Designing a minibinder against MraZ

The target, the transcriptional regulator MraZ from a Halothiobacillaceae bacterium: MGEPVEKLSLRGAAELTLDDKGRMAIPARYREELMRHCGGEIVVTVDYTPGPYLFIYPRPQWETFQARLMELTGFDDGVRMVQRRMLGYAMDTTMDGQGRILISPTLRKEATLDKNTVLIGQNNRFELWNESAWQERNAEVKYSAELLDKLSSLAL

The starting binder, 66 residues long: SEPPPLTLEELKAAMIVFMAMQEGDESPEETIEQFIQVAAPYLAYFSEEDRRKFAEFQKSILERRQ

Structure prediction before any mutation:
Amino acid sequence: MGEPVEKLSLRGAAELTLDDKGRMAIPARYREELMRHCGGEIVVTVDYTPGPYLFIYPRPQWETFQARLMELTGFDDGVRMVQRRMLGYAMDTTMDGQGRILISPTLRKEATLDKNTVLIGQNNRFELWNESAWQERNAEVKYSAELLDKLSSLAL
Amino acid sequence: SEPPPLTLEELKAAMIVFMAMQEGDESPEETIEQFIQVAAPYLAYFSEEDRRKFAEFQKSILERRQ
Repeated sequence: MGEPVEKLSLRGAAELTLDDKGRMAIPARYREELMRHCGGEIVVTVDYTPGPYLFIYPRPQWETFQARLMELTGFDDGVRMVQRRMLGYAMDTTMDGQGRILISPTLRKEATLDKNTVLIGQNNRFELWNESAWQERNAEVKYSAELLDKLSSLAL
Repeated sequence: SEPPPLTLEELKAAMIVFMAMQEGDESPEETIEQFIQVAAPYLAYFSEEDRRKFAEFQKSILERRQ
């Protein structure tokens, strides 16, 4: 029986700061896995609709997503804008010796990123959020869950 | 009647991205079914003609994947 295939499993959240040049340090808990998995090769892009976040893919996972996207859109003009946007903004970057990656000014502007960000693991990729926008989105979810808990308690 | 909250082309785009992002062993048929469950509240706003066009789009994807 062969050895198990190691799968990428990027999970968790981390508050991060972009430096003056737009670099962010990948949290240490991900660096070894990323170096082993993809040599630190990363692709950063936008979602198909505007939003306060970017997608950060290890290159192999980006290539899989890109291939699937191209296959699914085929010749349909109505969805070619998805390809144009997500491929057109895509930026190759490589994690440096200090575990940092560069987020270009163009990508930071498109996602309305400022100095304070949150990195969210999504198994095969990350999302990099404007921190204020993430907190707003997360507070809405937390409030809803807390409300449900309180209603359940009152029924007791 | 009220217009749909997104266009047919936006609905197609949403499905394509949803499917491209899926990892795992699910078939294209299963993935489309999952998307339809999420999209169900929005499908009622579309005309019968647009729903038929969307079904044709789904079929075209499945035929390309076979």

The site combines a hydrophobic surface, including target Tyr48, Phe65, Leu69, Leu72 and Val82, with polar residues such as target Asp76, Asn124 and Arg125. The binder lays its first helix across it, with its third helix alongside. All structures and binding outcomes here come from computation, and none has been measured. Each variant is made from the working design, the best binder so far, and compared with it.

Problem. Binder Val17, in the first helix, rests against target Tyr48 and Val82. Is the interaction likely to be reinforced by V17I?

Solution. No, it is likely undermined, and the variant has no reliable placement. Isoleucine adds just one carbon, which suggests that space here is tight. Valine stays.

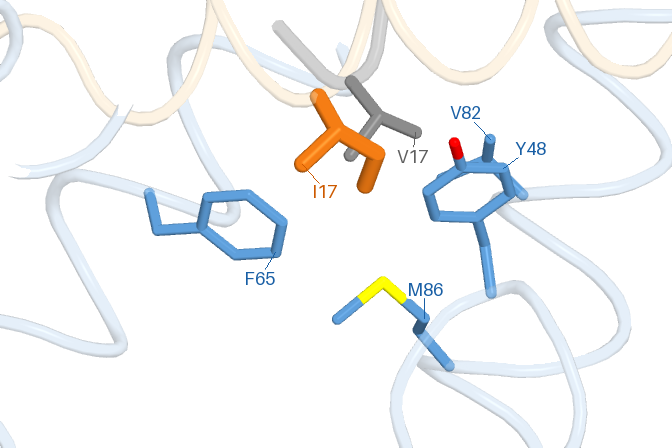
V17I, with the old side chain gray, the new one orange, and target Tyr48, Phe65, Val82 and Met86 blue. These views use one predicted model apiece and draw its polar contacts as dashes; the description keeps to bonds found in a majority of the models.

Problem. Binder Ile61, in the third helix, only grazes target Leu72. Does I61D leave binding unchanged?

Solution. No, predicted binding goes down, and the binder's position becomes uncertain. A carboxylate may be costly beside a hydrophobic surface, and aspartate also forms helices poorly. The edit is dropped.

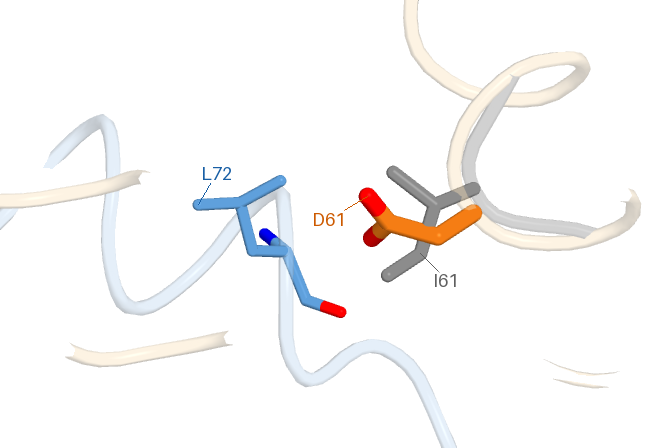
I61D, overlaid on the earlier pose, near target Leu72.

Problem. Binder Ile16, in the first helix, touches target Leu72 and Thr73, while binder Pro3, Thr31 and Gln34 make no lasting contact. Can P3R, I16T, T31V and Q34N be regarded as beneficial?

Solution. No, they are predicted to be strongly detrimental, and no dependable pose emerges. Making position 16 more polar is a plausible cause, though the edits cannot be separated. The starting design stands.

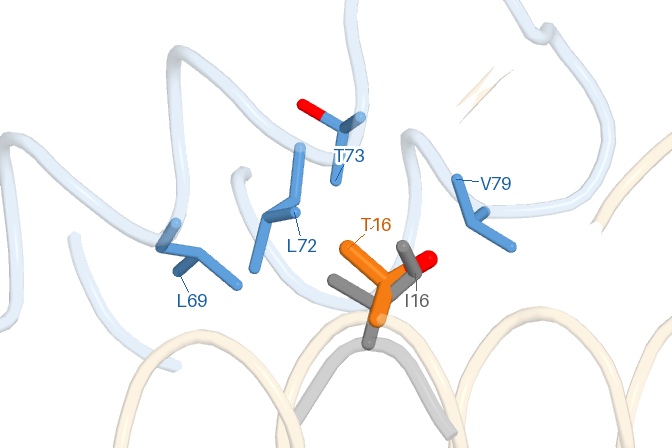
I16T, overlaid on the earlier pose, among target Leu69, Leu72, Thr73 and Val79.

Problem. Binder Ala20, in the first helix, meets target Phe65, Arg68 and Leu69. Binder Arg65, in the third, forms a salt bridge with target Glu71. Do A20L and R65F bring about stronger binding?

Solution. Yes, stronger binding is predicted, with a shifted pose. Binder Leu20 keeps alanine's partners, reaches target Leu72 and makes a backbone hydrogen bond to target Arg68. The binder's new Phe65 also lies against that leucine. Fuller hydrophobic burial probably outweighs the lost salt bridge, and both edits enter the working design.

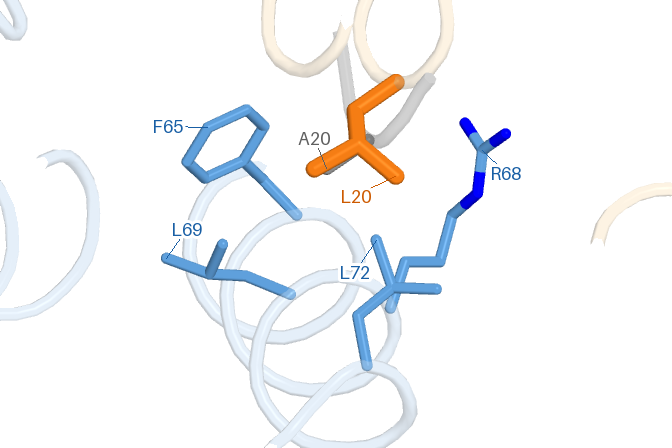
A20L beside target Phe65, Arg68, Leu69 and Leu72.

Problem. Binder Gln22, in a loop, brushes target Arg68, and binder Phe65 touches target Leu72. In the binder's second helix, Ala39 has no steady partner and Tyr42 hydrogen-bonds to the backbone of target Leu148. Is the variant with Q22N, A39H, Y42M and F65V predicted to be the better binder?

Solution. No, it is predicted far worse and cannot be placed with confidence. Losing two aromatic side chains, along with tyrosine's hydroxyl, may be responsible. None of the edits is kept.

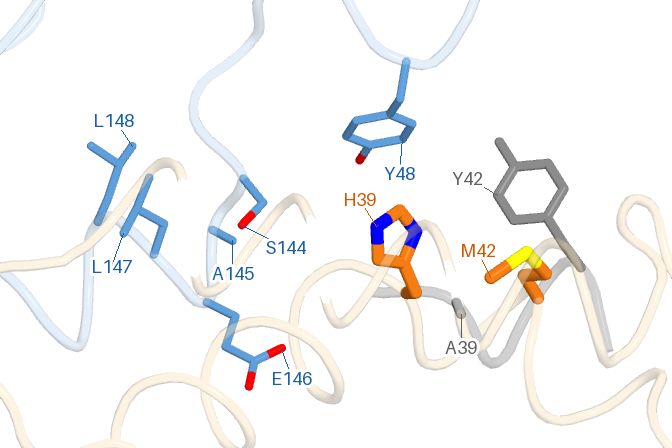
Y42M and A39H with target Tyr48 and Ser144 through Leu148.

Problem. Binder Ala13 sits against target Tyr48, Gly78 and Met81, and binder Leu20 against the patch around target Leu69. Binder Glu23 hydrogen-bonds to target Asn124, while binder Gln34 has no steady contact. Are A13L, L20F, E23H and Q34F likely to reinforce the interaction?

Solution. No, it is likely undermined severely, leaving no trustworthy pose. Enlarging two packed residues on one helix face may crowd the interface. The variant is set aside.

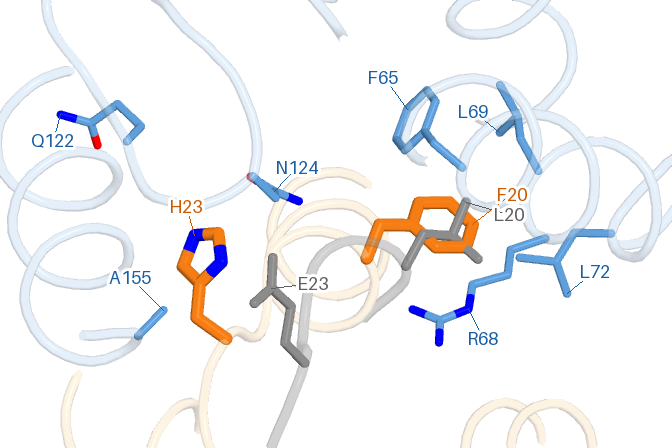
L20F and E23H near target Phe65, Arg68, Leu69, Leu72 and Asn124.

Problem. Take binder Ala13 again, facing target Tyr48, Gly78 and Met81, along with the binder's lightly engaged Gln22, its free Gln34 and its Phe65 on target Leu72. Do A13Q, Q22N, Q34L and F65W leave binding unchanged?

Solution. No, computed binding goes down. Binder Trp65 adds target Arg68 and binder Asn22 finds target Ala155, but the pose shifts and binder positions 9, 10 and 13 all lose target Met81. The longer residue at 13 may displace the helix. The working design stands.

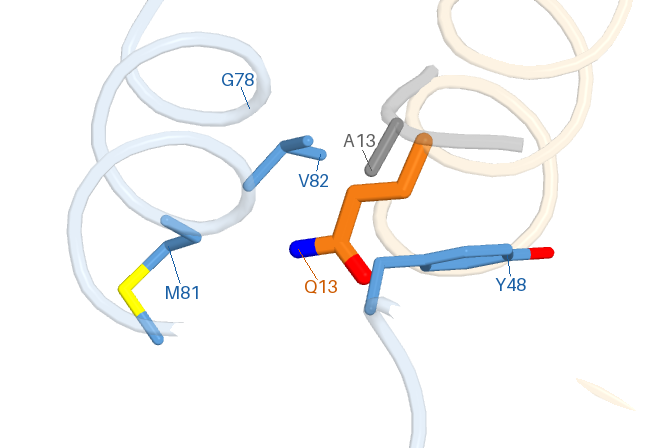
A13Q among target Tyr48, Gly78, Met81 and Val82.

Problem. Binder Leu20 nestles among target Phe65, Arg68, Leu69 and Leu72. Can L20E be regarded as beneficial for engaging the target?

Solution. No, it is predicted to be highly detrimental, with no reliable pose. Despite the nearby arginine, this patch is mostly nonpolar, and burying a charge there probably costs too much. Leucine stays.

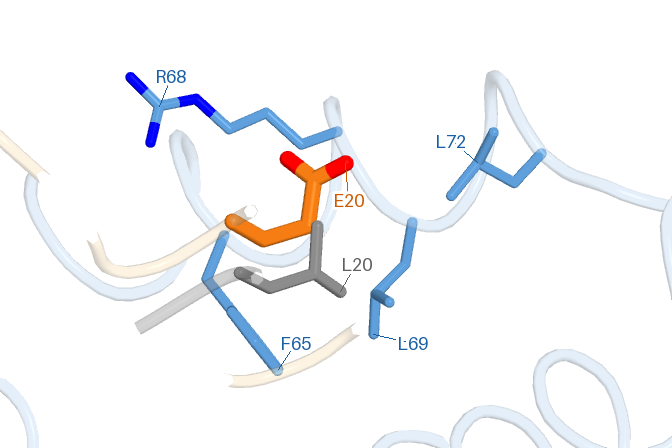
L20E with target Phe65, Arg68, Leu69 and Leu72.

Problem. Binder Ser60, in the third helix, touches target Phe75, and binder Leu20 occupies the same patch as before. Do L20E and S60W together bring about stronger binding?

Solution. No, predicted binding weakens greatly, and placement is again uncertain. L20E alone suffices for such a loss, so we learn little about the tryptophan. Neither is kept.

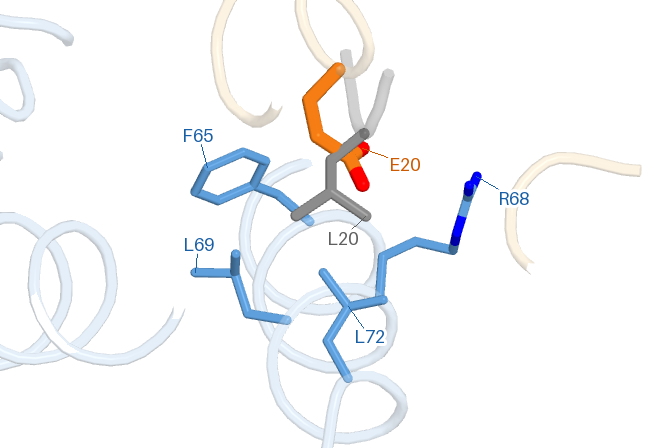
L20E in the paired variant, beside target Phe65, Arg68, Leu69 and Leu72.

Problem. Binder Met21, at the end of the first helix, lies against target Phe55, Phe65 and Arg125. Is the M21Q variant predicted to be the better binder?

Solution. Yes, it is predicted better. Glutamine still touches target Phe65 and Arg125, and it hydrogen-bonds to target Tyr57 and Arg125. Binder Val17 also gains target Met86. An amide of similar length to methionine seems to satisfy polar groups while preserving much of the packing. M21Q is carried forward.

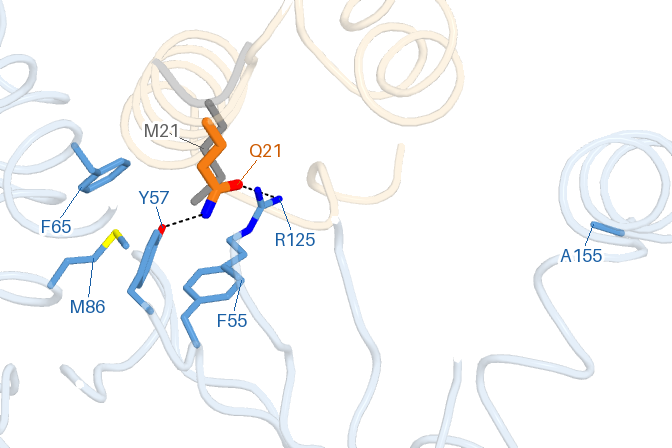
M21Q among target Phe55, Tyr57, Phe65, Met86 and Arg125.

Problem. Binder Lys12, in the first helix, forms a salt bridge with target Asp76. Binder Ser60 and Ile61 touch target Phe75, and binder Glu2 has no steady partner. Is the interaction likely to be reinforced by E2L, K12Q, S60R and I61V?

Solution. Yes, it is likely reinforced. Binder Gln12 hydrogen-bonds to target Asp76 and the backbone of target Gly78. Binder Arg60 takes over the salt bridge and, like binder Val61, rests on target Phe75. Holding this stretch of the target from two helices may explain the gain. All four edits join the working design.

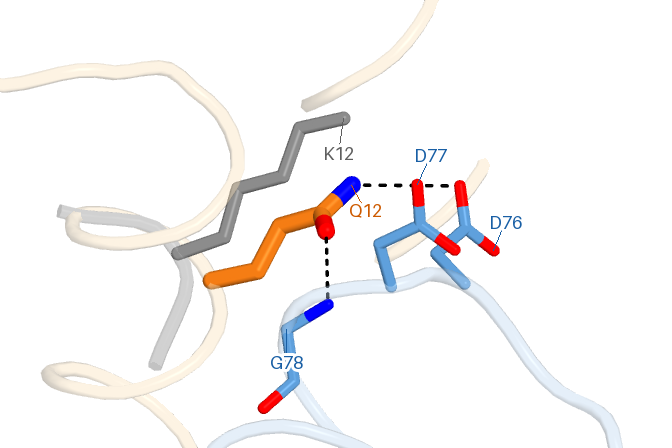
K12Q beside target Asp76, Asp77 and Gly78.

Problem. Binder Gln12 now bonds to target Asp76 and Gly78. Does the reversal Q12K leave binding unchanged?

Solution. No, modelled binding goes down. Lysine regains its salt bridge with target Asp76 but gives up glutamine's hydrogen bonds. This isolates position 12, where a well-placed amide appears to be worth more than an extra charge. Glutamine stays.

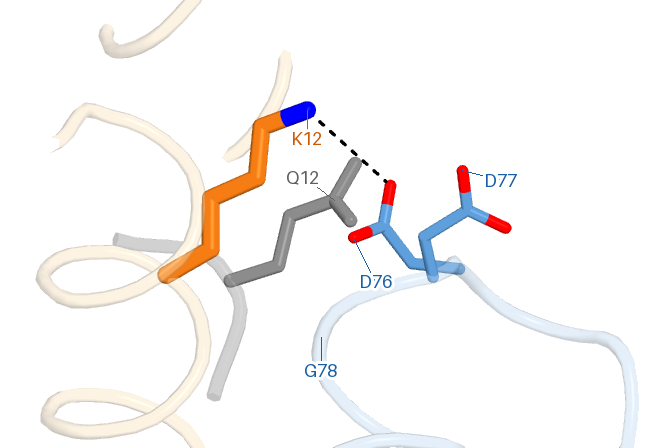
Q12K beside target Asp76, Asp77 and Gly78.

Problem. Binder Glu10, early in the first helix, leans on target Met81. Can E10W be regarded as beneficial?

Solution. No, it is predicted to be inconsequential. Tryptophan lies against target Tyr48 instead, apparently trading one contact for another of similar worth. The edit is not adopted.

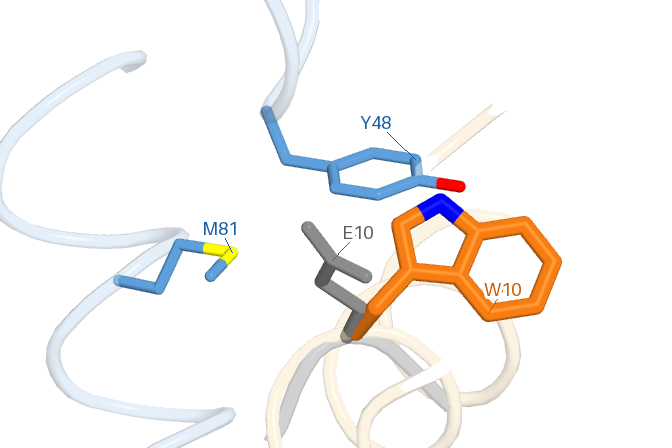
E10W near target Tyr48 and Met81.

Problem. Binder Glu9 sits by the like-charged target Asp77, and binder Gln21 bonds to target Tyr57, Asn124 and Arg125. Binder Gln22 is now free, and binder Phe57, in the third helix, touches target Phe75, Asp76 and Val79. Do E9Q, Q21R, Q22M and F57Y bring about stronger binding?

Solution. No, computed binding weakens sharply. Binder Arg21 loses glutamine's hydrogen bonds and puts a positive charge near target Arg125. The pose shifts, and binder Tyr57 bonds to target Asp76 while binder Gln12 loses its hydrogen bonds. Either disturbance could contribute, and the variant is dropped.

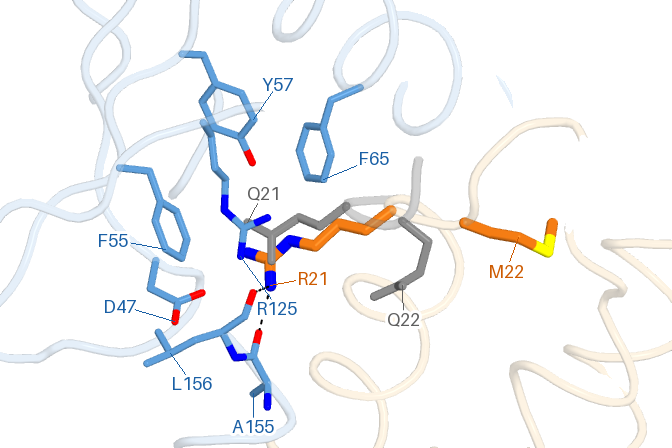
Q21R and Q22M near target Phe55, Tyr57, Arg125 and Leu156.

Problem. Binder Leu6, in the opening loop, makes no lasting contact with the target. Is the L6K variant predicted to be the better binder?

Solution. Yes, it is predicted better, and L6K is kept. Lysine has no steady partner either, so the contacts do not explain the gain.

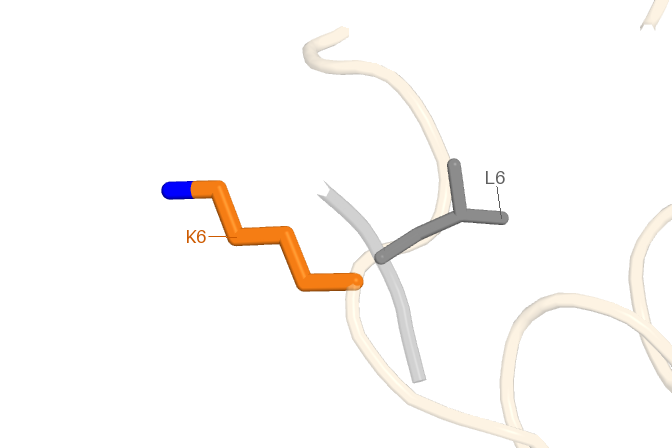
L6K, with no target residue close enough to be drawn.

Problem. Binder Pro5 grazes target Tyr48, binder Glu9 meets target Asp77, and binder Ile16 rests on target Leu72. Binder Phe57 contacts target Phe75, Asp76 and Val79. Are P5V, E9Y, I16L and F57W likely to reinforce the interaction?

Solution. No, it is likely undermined by a wide margin. Binder Tyr9 adds target Met81, and binder Leu16 moves to target Val79. Binder Trp57 hydrogen-bonds to target Asp76, which binder Gln12 releases. As with tyrosine, a donor at 57 may compete for that aspartate, though neither variant isolates the effect. Nothing is carried forward.

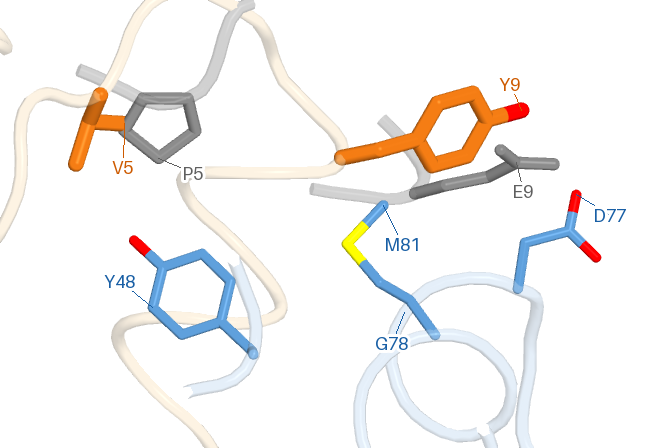
E9Y and P5V with target Tyr48, Asp77, Gly78 and Met81.

Problem. Binder Ser1 brushes target Arg137, and binder Glu9 adjoins target Asp77. Binder Leu20 touches target Phe65, Arg68 and Leu69, while the binder's own Phe65 covers target Arg68, Glu71 and Leu72. Do S1D, E9W, L20Q and F65Y leave binding unchanged?

Solution. No, predicted binding goes down, despite new hydrogen bonds from binder Asp1 to target Arg137 and from binder Tyr65 to target Arg68. Binder Gln20 lacks the contact with target Leu69, consistent with a preference for a nonpolar residue there. The working design is retained.

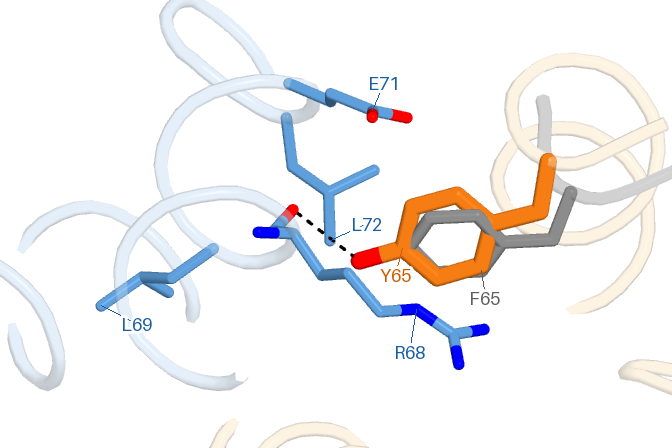
F65Y beside target Arg68, Leu69, Glu71 and Leu72.

Problem. Binder Glu10 and Ala13 both touch target Met81, and the alanine also meets target Tyr48 and Gly78. Can E10L and A13V be regarded as beneficial?

Solution. No, they are expected to be very detrimental. The pose shifts, both positions lose target Met81, binder Leu10 meets target Leu154, and binder Gln12 parts from target Asp76. Every variant that enlarges position 13 fares worse, suggesting limited room, although each carries other edits. The pair is dropped.

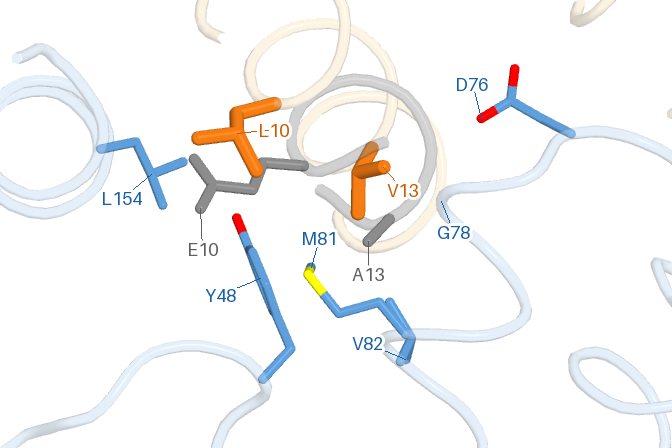
A13V and E10L near target Tyr48, Gly78, Met81 and Leu154.

Problem. Binder Ile16 touches target Leu72. Binder Arg64 bonds to the backbone of target Glu71 and lies along target Leu72 and Phe75, while binder Leu11 and Ile36 have no steady partners. Do L11M, I16V, I36N and R64K bring about stronger binding?

Solution. No, predicted binding roughly matches that of the working design, which stays. Binder Val16 touches target Leu72 and Val82, and binder Lys64 keeps arginine's neighbors without the hydrogen bond. These conservative edits probably preserve enough packing.

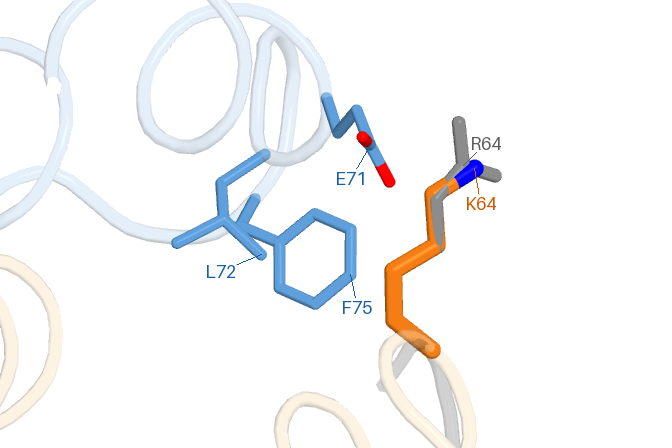
R64K with target Glu71, Leu72 and Phe75.

The best design overall carries E2L, L6K, K12Q, A20L, M21Q, S60R, I61V and R65F. It is predicted to bind far better than the start, with a confidently modelled interface.

Its sequence: SLPPPKTLEELQAAMIVFMLQQEGDESPEETIEQFIQVAAPYLAYFSEEDRRKFAEFQKRVLERFQ

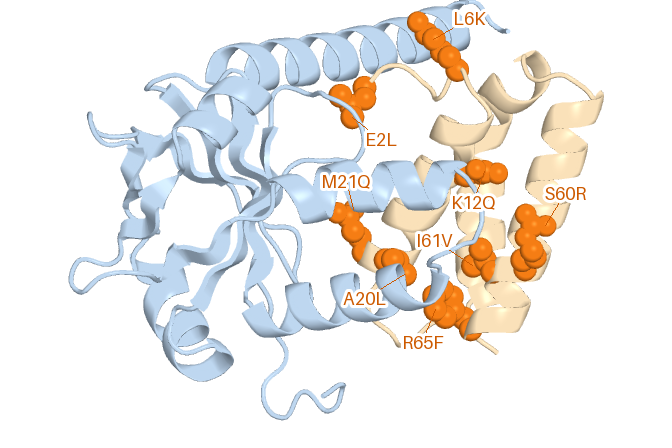
The final complex, with the target pale blue, the binder pale orange and side chains that differ from the start as orange spheres.

What, then, does MraZ want from a binder? On the binder's first helix, the predictions favor closely fitted nonpolar residues: a small Ala13, Val17 against target Tyr48 and Val82, isoleucine or perhaps valine at 16, and Leu20 against target Phe65 and Leu69. They favor glutamines flanking these, each supported by a single edit: binder Gln12 for target Asp76 and Gly78, and binder Gln21 for target Tyr57 and Arg125. Lysine at binder position 6 is also favored, for no evident structural reason.

On the third helix, the favored design has binder Phe57, Arg60, Val61 and Arg64 around target Phe75, with Arg60 also pairing with target Asp76 and binder Phe65 covering target Leu72. This evidence comes mostly from grouped edits. The predictions argue against acidic residues at binder positions 20 and 61 and extra bulk at 17, and more tentatively against larger residues at 13, a positive charge at 21 and hydrogen-bond donors at 57.